User: This nanobody is designed against a DUF1499 domain-containing protein from the Cyanobacteriota/Melainabacteria group. How does it sit?

Target: MAPKVGMNQDQFQPLSKTPNCRSSMADPQNSTYYVAPLTYTCSREAARNKLMAVLKALPLTHLVKSDENYLYYQCRTKVFKFTDDVEFYFPEADGLIHMRSASRIGYNDWGTNLRRLEGIRAEFAKA

Starting nanobody: QVQLQESGGGLVQPGGSLRLSCAASGTGANLDFMGWYRQAPGKERELVASINEDDNKQYAESVEGRFTISRDNVKNTLYLQMNSLKPEDTAMYYCRDLRYGSWGQGTQVTVSS

Computed backbone of the complex, before any changes:
Amino acid sequence: MAPKVGMNQDQFQPLSKTPNCRSSMADPQNSTYYVAPLTYTCSREAARNKLMAVLKALPLTHLVKSDENYLYYQCRTKVFKFTDDVEFYFPEADGLIHMRSASRIGYNDWGTNLRRLEGIRAEFAKA
Amino acid sequence: QVQLQESGGGLVQPGGSLRLSCAASGTGANLDFMGWYRQAPGKERELVASINEDDNKQYAESVEGRFTISRDNVKNTLYLQMNSLKPEDTAMYYCRDLRYGSWGQGTQVTVSS
């Protein structure tokens, strides 16, 4: 099944109606779907390289697409081999990295997508 | 909608200090995730400082140790204390609500040598 990923007019794809996804482009008041973006104060290229280093260290996480302003990774679980799609978008001159983490199947992710993104935030802040 | 209004800019000599304020108002206004940006003539706008809901702060290398971001949730006001100002700090300064993307109109800071 093809993943619903990629940018359209500087926006991520719409979220599913199930509570198994998180996006920094979701309504900030909707705590079921929202997660804050990352911030950076270095160059966009440096921030992108820093983020890629954080993701390279994560288990079962594979780079699928890398552009100047967009990164797409697939994350899998060891036990059930489910795939979650993880995307990052770097708007020009913004100091923000938008992010989206979404499960392809199922209704409930038991907080996996949020925990993934918050873990990435923590490691990004250290690097 | 959140409305942001900056104040406190002005002309100052090198080595001087200024404190910028950003008053937030409107339905749902809060200061949970805020940033200060600046834009010097001929340059791109850049994030200078940010503060998140857990009071974690981030600064551009060019201002670290000289600028301090803070907020007063009672007054719904964000601050940028700028010490040891340099001519290179001359820019229009903007506050921004990083959750909603809302911008203030900006306040000019001019450091004249």

Model: All structures and binding effects here are computer predictions, not measurements. With each chain numbered sequentially, the nanobody lies mostly against target loops.

In CDR3, Arg99 and Tyr100 meet target Pro28, Tyr100 hydrogen-bonds to target Gln29, and Arg96 forms a salt bridge with target Asp94. CDR1's Phe33 covers target Ala36, Pro37 and Thr39, while CDR2's Gln58 and Tyr59 hydrogen-bond to target Thr39 and Thr41, respectively. From the framework, Tyr37 bonds to the target's Asp94 backbone and Leu47 rests on its Thr41. This design is our initial reference.

User: Does p.Tyr100Val raise binding?

Model: It doesn't; it lowers predicted binding. Tyr100 lies against target Pro28 and hydrogen-bonds to Gln29, whereas the candidate has no reliable pose. Valine probably offers too little reach and surface for that loop.

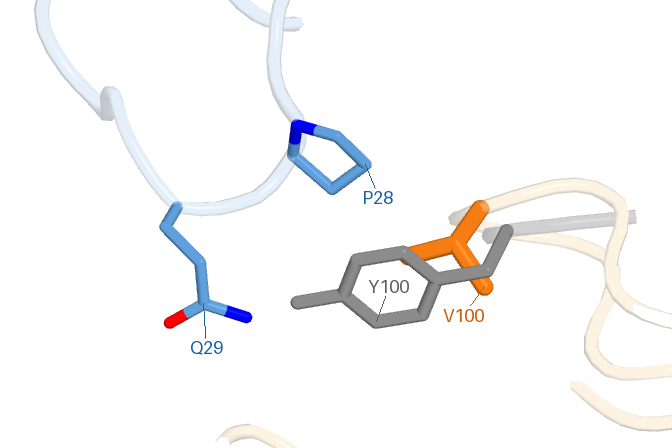
The p.Tyr100Val mutation beside target Pro28 and Gln29, with the old side chain gray, the new one orange and target residues blue. Only one of the repeated predictions is pictured each time, with dashes for its possible hydrogen bonds; the text counts only contacts that most of the models share.

User: Do p.Phe33Ile, p.Ser50Gly and p.Arg96Tyr together favour or disfavour binding?

Model: They strongly disfavour it in the prediction. The candidate gives up the ring covering target Ala36, Pro37 and Thr39, a faint CDR2 touch on Thr39, and the charge paired with Asp94. No dependable pose emerges, and the blame cannot be divided.

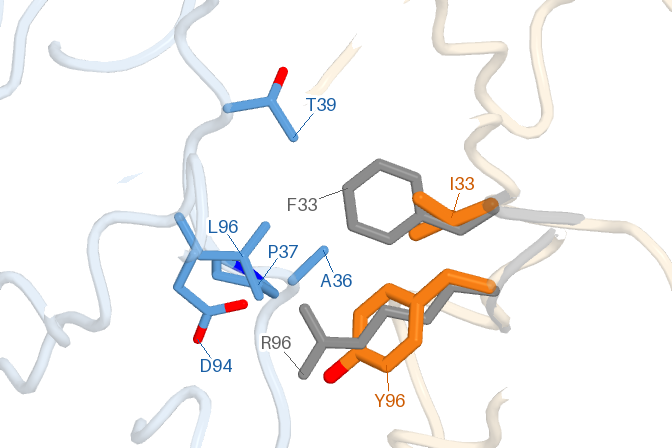
The p.Phe33Ile and p.Arg96Tyr mutations laid onto the earlier pose, with target Ala36, Pro37, Thr39, Asp94 and Leu96.

User: Does the p.Arg99Phe candidate retain, exceed or fall short of the reference's binding?

Model: It is predicted to fall far short. Arg99 both leans on target Pro28 and hydrogen-bonds to its backbone. A phenyl ring cannot donate that bond, which may be why the candidate's placement becomes uncertain.

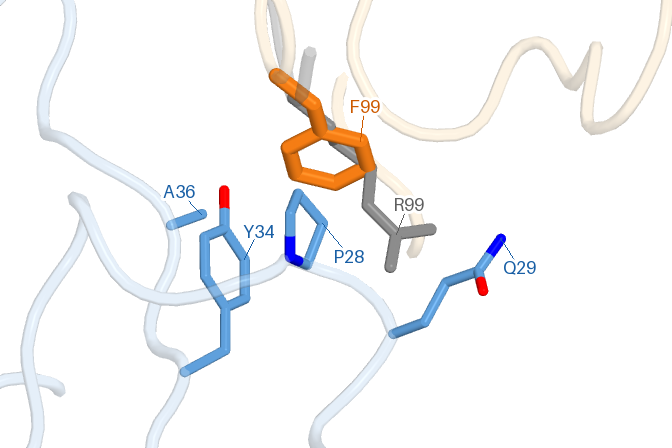
The p.Arg99Phe mutation with target Pro28, Gln29, Tyr34 and Ala36.

User: Is pairing p.Tyr59Leu with p.Gly101Leu harmful or helpful?

Model: Helpful, the predictions suggest, so this becomes the reference. In CDR3, Gly101 has no stable contact, but Leu101 reaches His98 on a target strand. Leu59 only grazes target Thr41, where tyrosine made a backbone hydrogen bond. Binder Leu47 also gains contact with target Thr39, and Arg99 with target Tyr34. The added packing plausibly helps, though this candidate cannot separate the mutations.

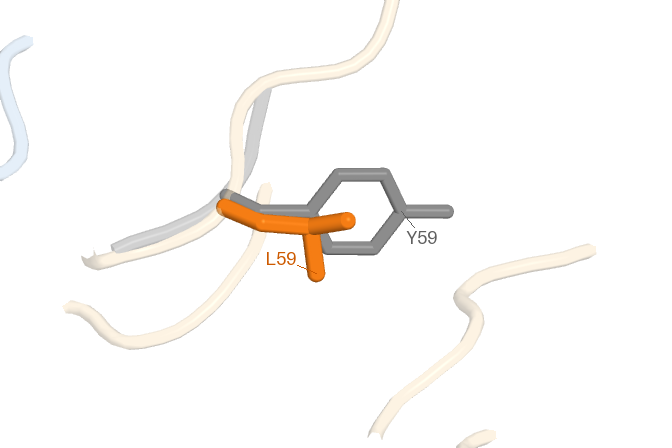
The p.Tyr59Leu mutation, with no target residue near enough to be drawn.

User: Does p.Leu98Phe raise binding?

Model: It does, as modelled, and the reference now includes it. The binder's Leu98, in CDR3, merely brushes target Tyr34, Pro37, Thr39 and Leu96. Phenylalanine settles against Thr39 and Leu96, suggesting that the larger ring fills this space better, although binder Leu47 loses its contact with Thr39.

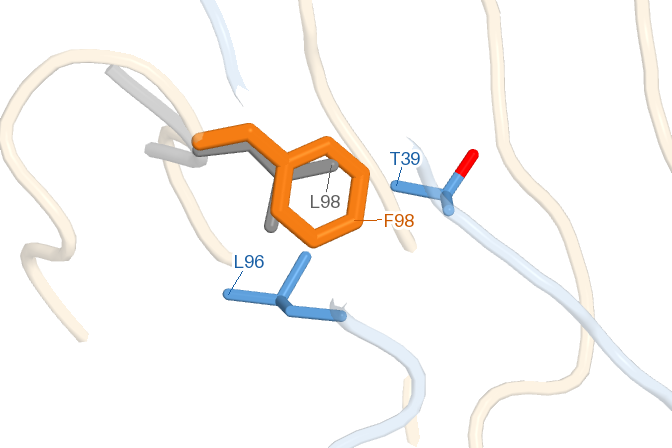
The p.Leu98Phe mutation with target Thr39 and Leu96.

User: How does the reversion p.Leu101Gly bear on binding?

Model: It is predicted to disfavour binding heavily. Leu101 by now only skims target Leu96 and His98, and glycine makes no lasting contact, while binder Leu47 picks up target Gly95. These small changes hardly explain the loss. Glycine may loosen CDR3; whatever the cause, this lone reversion supports keeping leucine.

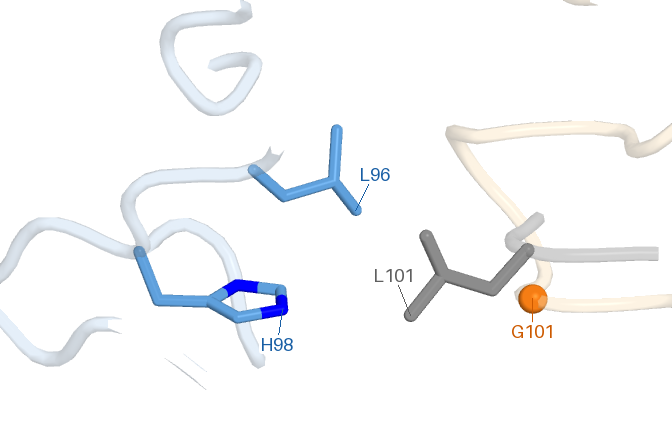
The p.Leu101Gly mutation with target Leu96 and His98.

User: How does a candidate with p.Phe33Ile and p.Arg99Leu compare with the reference?

Model: Its computed binding falls well short. In the reference, Phe33 covers target Ala36, Pro37 and Thr39, and Arg99 lies along target Pro28 and Tyr34. With smaller aliphatic side chains at both positions, no trustworthy pose appears. Either change could be responsible.

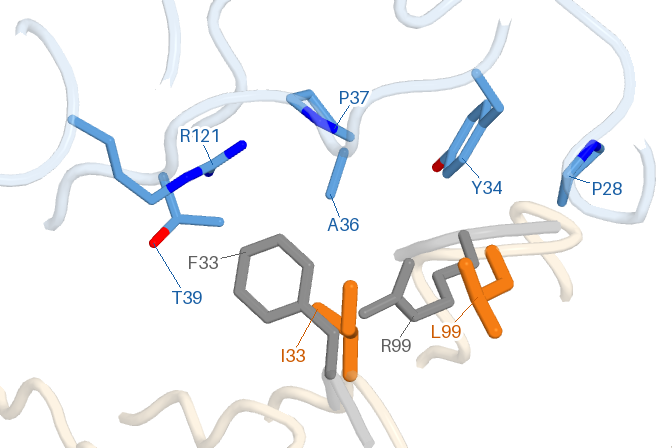
The p.Arg99Leu and p.Phe33Ile mutations with target Pro28, Tyr34, Ala36, Pro37, Thr39 and Arg121.

User: Are p.Glu53Arg, p.Asp54Gly and p.Tyr100Trp harmful or helpful together?

Model: Helpful, going by the prediction, and all three enter the reference. Trp100 trades tyrosine's hydrogen bond to target Gln29 for packing across both Pro28 and Gln29. Binder Ser50 gains a hydrogen bond to target Thr39, Arg99 regains its bond to the Pro28 backbone, and Phe33 leaves target Pro37 and Thr39 for Arg121, on a helix.

CDR2 positions 53 and 54 make no persistent contact before or after. The broad indole is therefore a tempting explanation, but the changed charge or flexibility of CDR2 could also contribute.

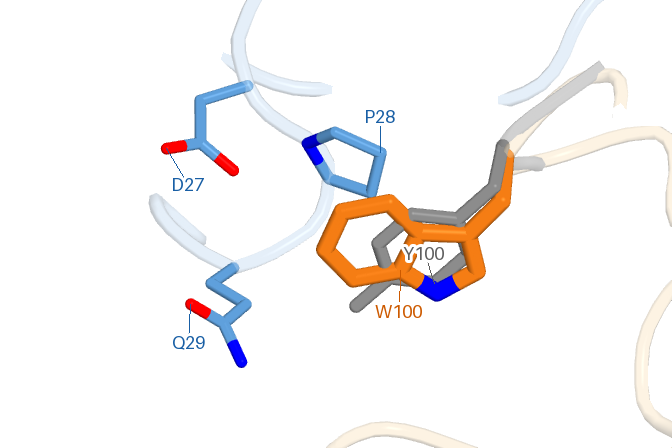
The p.Tyr100Trp mutation with target Asp27, Pro28 and Gln29.

User: Does combining p.Arg99Trp and p.Trp100Met raise binding?

Model: It doesn't; predicted binding drops sharply. The reference's Arg99 and Trp100 jointly hold target Pro28, with Tyr34 and Gln29 on either side. The candidate cannot be placed with confidence, perhaps because it removes both arginine's backbone bond and the ring at position 100.

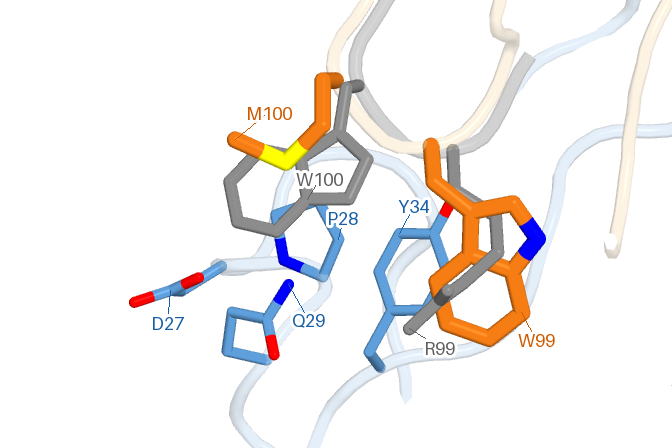
The p.Arg99Trp and p.Trp100Met mutations with target Asp27, Pro28, Gln29 and Tyr34.

User: Do p.Phe33His, p.Trp100Tyr and p.Leu101Arg favour or disfavour binding?

Model: Together they disfavour modelled binding. His33 keeps target Ala36 but loses Arg121, and Tyr100 keeps target Pro28 but loses Gln29. Arg101 just grazes target Gln11 instead of Leu96 and His98, and Arg99's backbone hydrogen bond disappears. The interface seems to thin in several places at once.

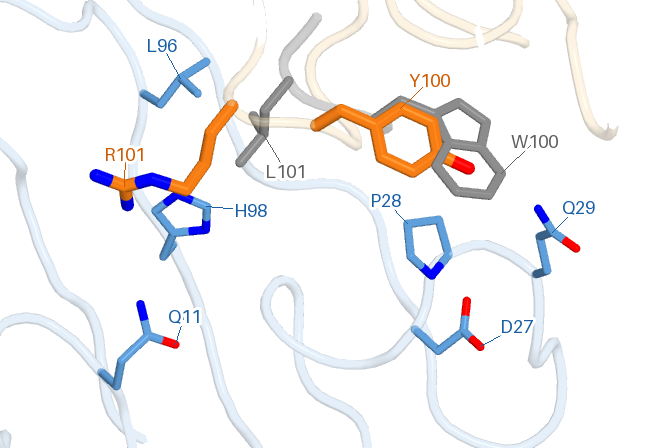
The p.Trp100Tyr and p.Leu101Arg mutations with target Gln11, Asp27, Pro28, Gln29, Leu96 and His98.

User: With p.Gly28Ser, p.Gln58Arg and p.Phe98Met, is the reference's binding retained, exceeded or missed?

Model: Missed by a wide margin in the prediction, and the pose changes. Arg58 exchanges glutamine's hydrogen bonds to target Thr39 for a salt bridge with Asp94, but approaches the like-charged target Arg44. Met98 leaves target Thr39 and Leu96 for Pro91, Glu92 and Ala93, and its backbone bonds to target His98. Binder position 28, in CDR1, stays out of contact. The new interactions apparently fail to replace those around Thr39.

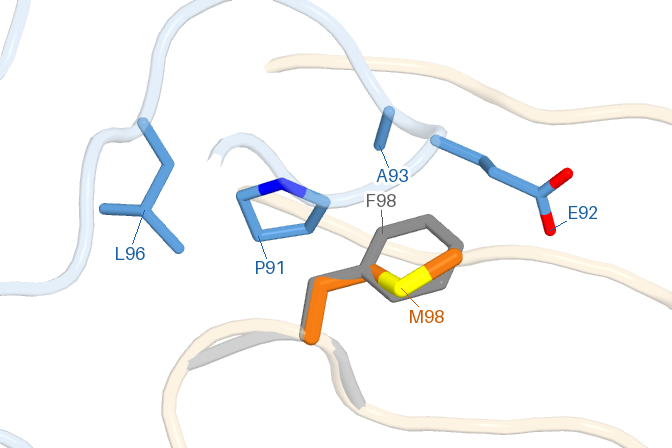
The p.Phe98Met mutation, with the old binder laid onto the new pose, beside target Pro91, Glu92, Ala93 and Leu96.

User: Is p.Arg99Gly harmful or helpful?

Model: Very harmful, as computed. Glycine scarcely reaches target Pro28 and Tyr34, and the hydrogen bond to the Pro28 backbone is gone. Binder Phe33 also loses target Arg121. Phe98 gains target Pro37 and Leu101 gains target His98, but that seems poor compensation for arginine's long side chain.

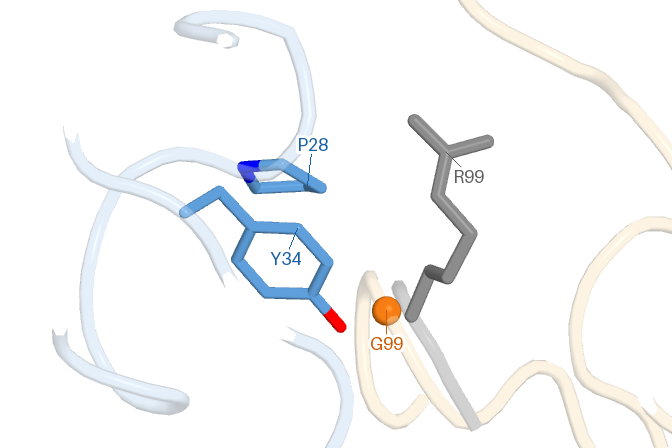
The p.Arg99Gly mutation with target Pro28 and Tyr34.

User: Do p.Asn52Leu, p.Arg99Asp and p.Trp100Tyr raise binding?

Model: They don't; they lower predicted binding greatly. Asp99 still touches target Pro28 and Tyr34, and hydrogen-bonds to Tyr34 instead of the Pro28 backbone. Tyr100 keeps the packing and bonds to target Gln29, while CDR2 position 52 swaps a glancing contact with target Arg121 for one with Thr39.

Elsewhere, binder Glu44 gains target Ala93, but Phe33 loses target Arg121, Ser50 its bond to Thr39, and Leu59 a backbone bond to Thr41 that it makes in the reference. Those losses may outweigh the new bonds, and an acid near target Asp27 could also be unwelcome.

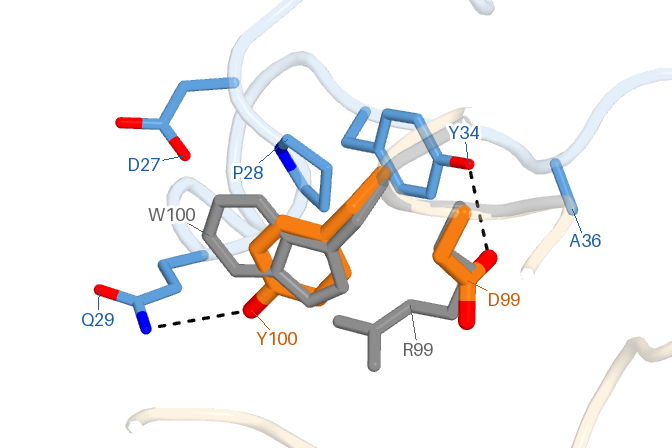
The p.Arg99Asp and p.Trp100Tyr mutations with target Asp27, Pro28, Gln29, Tyr34 and Ala36.

User: Do p.Leu59Met, p.Arg96Ile and p.Phe98Tyr favour or disfavour binding?

Model: The prediction is strongly unfavourable, with no credible pose. Isoleucine cannot reproduce Arg96's salt bridge to target Asp94, and tyrosine adds a hydroxyl to the ring that sits on target Thr39 and Leu96. Leu59 bonds to target Thr41 through its backbone, which methionine could in principle preserve. The lost charge is a plausible cause, but it is not isolated.

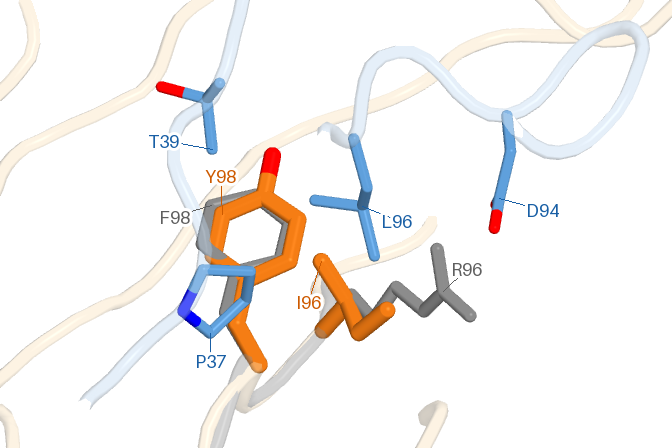
The p.Phe98Tyr and p.Arg96Ile mutations laid onto the earlier pose, with target Pro37, Thr39, Asp94 and Leu96.

User: Where does a candidate with p.Gln58Arg, p.Phe98Tyr and p.Trp100Tyr stand against the reference?

Model: It falls short in predicted binding and adopts another pose. Arg58 again abandons target Thr39, pairing with Asp94 and bonding to the Glu92 backbone while nearing target Arg44. Tyr98 moves to target Pro91 and Ala93, with a backbone bond to target His98, and Tyr100 keeps only target Pro28. Both Arg58 candidates shift similarly, but both also replace Phe98, so the cause remains open.

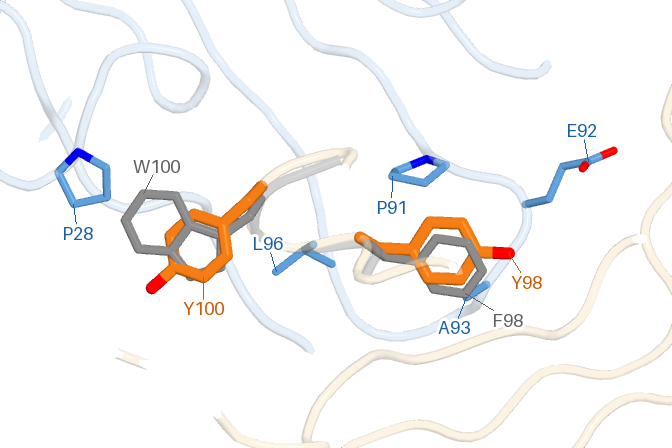
The p.Phe98Tyr and p.Trp100Tyr mutations, with the old binder laid onto the new pose, beside target Pro28, Pro91, Glu92, Ala93 and Leu96.

User: Is p.Arg99Ile harmful or helpful?

Model: Very harmful, the model indicates. The pose changes, leaving Ile99 against target Leu96 rather than Pro28 and Tyr34. A short, branched side chain with no hydrogen-bond donor apparently cannot hold the nanobody where arginine does.

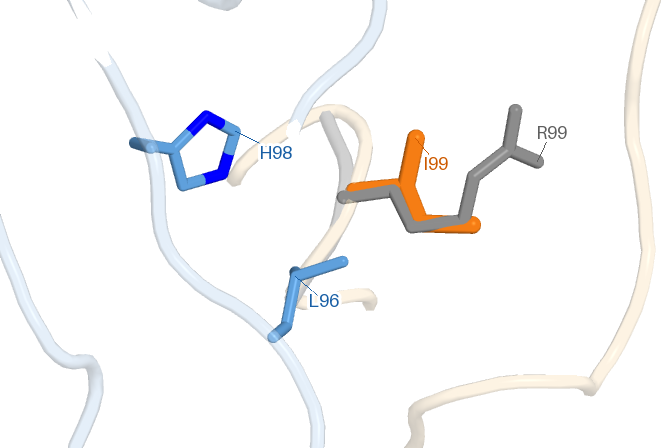
The p.Arg99Ile mutation, with the old binder laid onto the new pose, beside target Leu96 and His98.

User: Which design comes out best?

Model: The reference carrying p.Glu53Arg, p.Asp54Gly, p.Tyr59Leu, p.Leu98Phe, p.Tyr100Trp and p.Gly101Leu. Its predicted binding is far better than the starting design's, with moderate confidence in the interface.

Final nanobody: QVQLQESGGGLVQPGGSLRLSCAASGTGANLDFMGWYRQAPGKERELVASINRGDNKQLAESVEGRFTISRDNVKNTLYLQMNSLKPEDTAMYYCRDFRWLSWGQGTQVTVSS

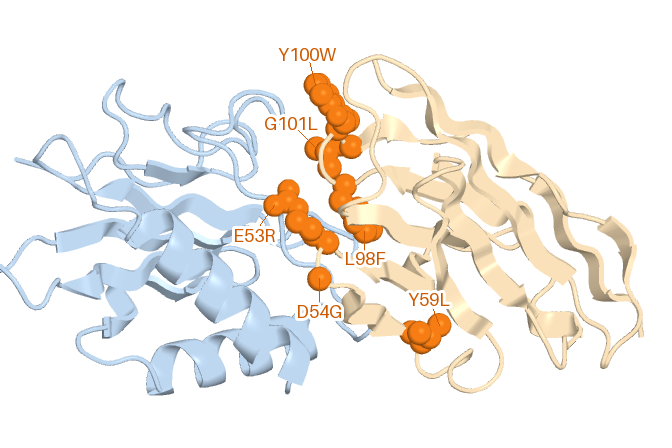
The whole final complex, with the target pale blue, the binder pale orange and side chains that differ from the start as orange spheres.

User: What does this target want from a binder?

Model: The predictions favour a CDR3 with Arg99 lying along target Pro28 and Tyr34 and bonding to the Pro28 backbone; every candidate replacing it fares far worse. They also favour phenylalanine at binder position 98 against target Thr39 and Leu96, leucine rather than glycine at 101, and a large aromatic at 100 over target Pro28 and Gln29, though tryptophan's edge over tyrosine is never isolated.

With support only from combined mutations, they favour keeping Phe33 against target Ala36 and Arg121, Arg96 paired with target Asp94, and neutral, polar Ser50 and Gln58 bonding to target Thr39. Binder Tyr37, Leu47 and the Leu59 backbone complete the modelled interface at target Asp94 and Thr41.

The predictions argue against shrinking the CDR3 side chains that meet the target, removing its arginines, or accepting new salt bridges and hydrogen bonds at the cost of the contacts around target Pro28 and Thr39.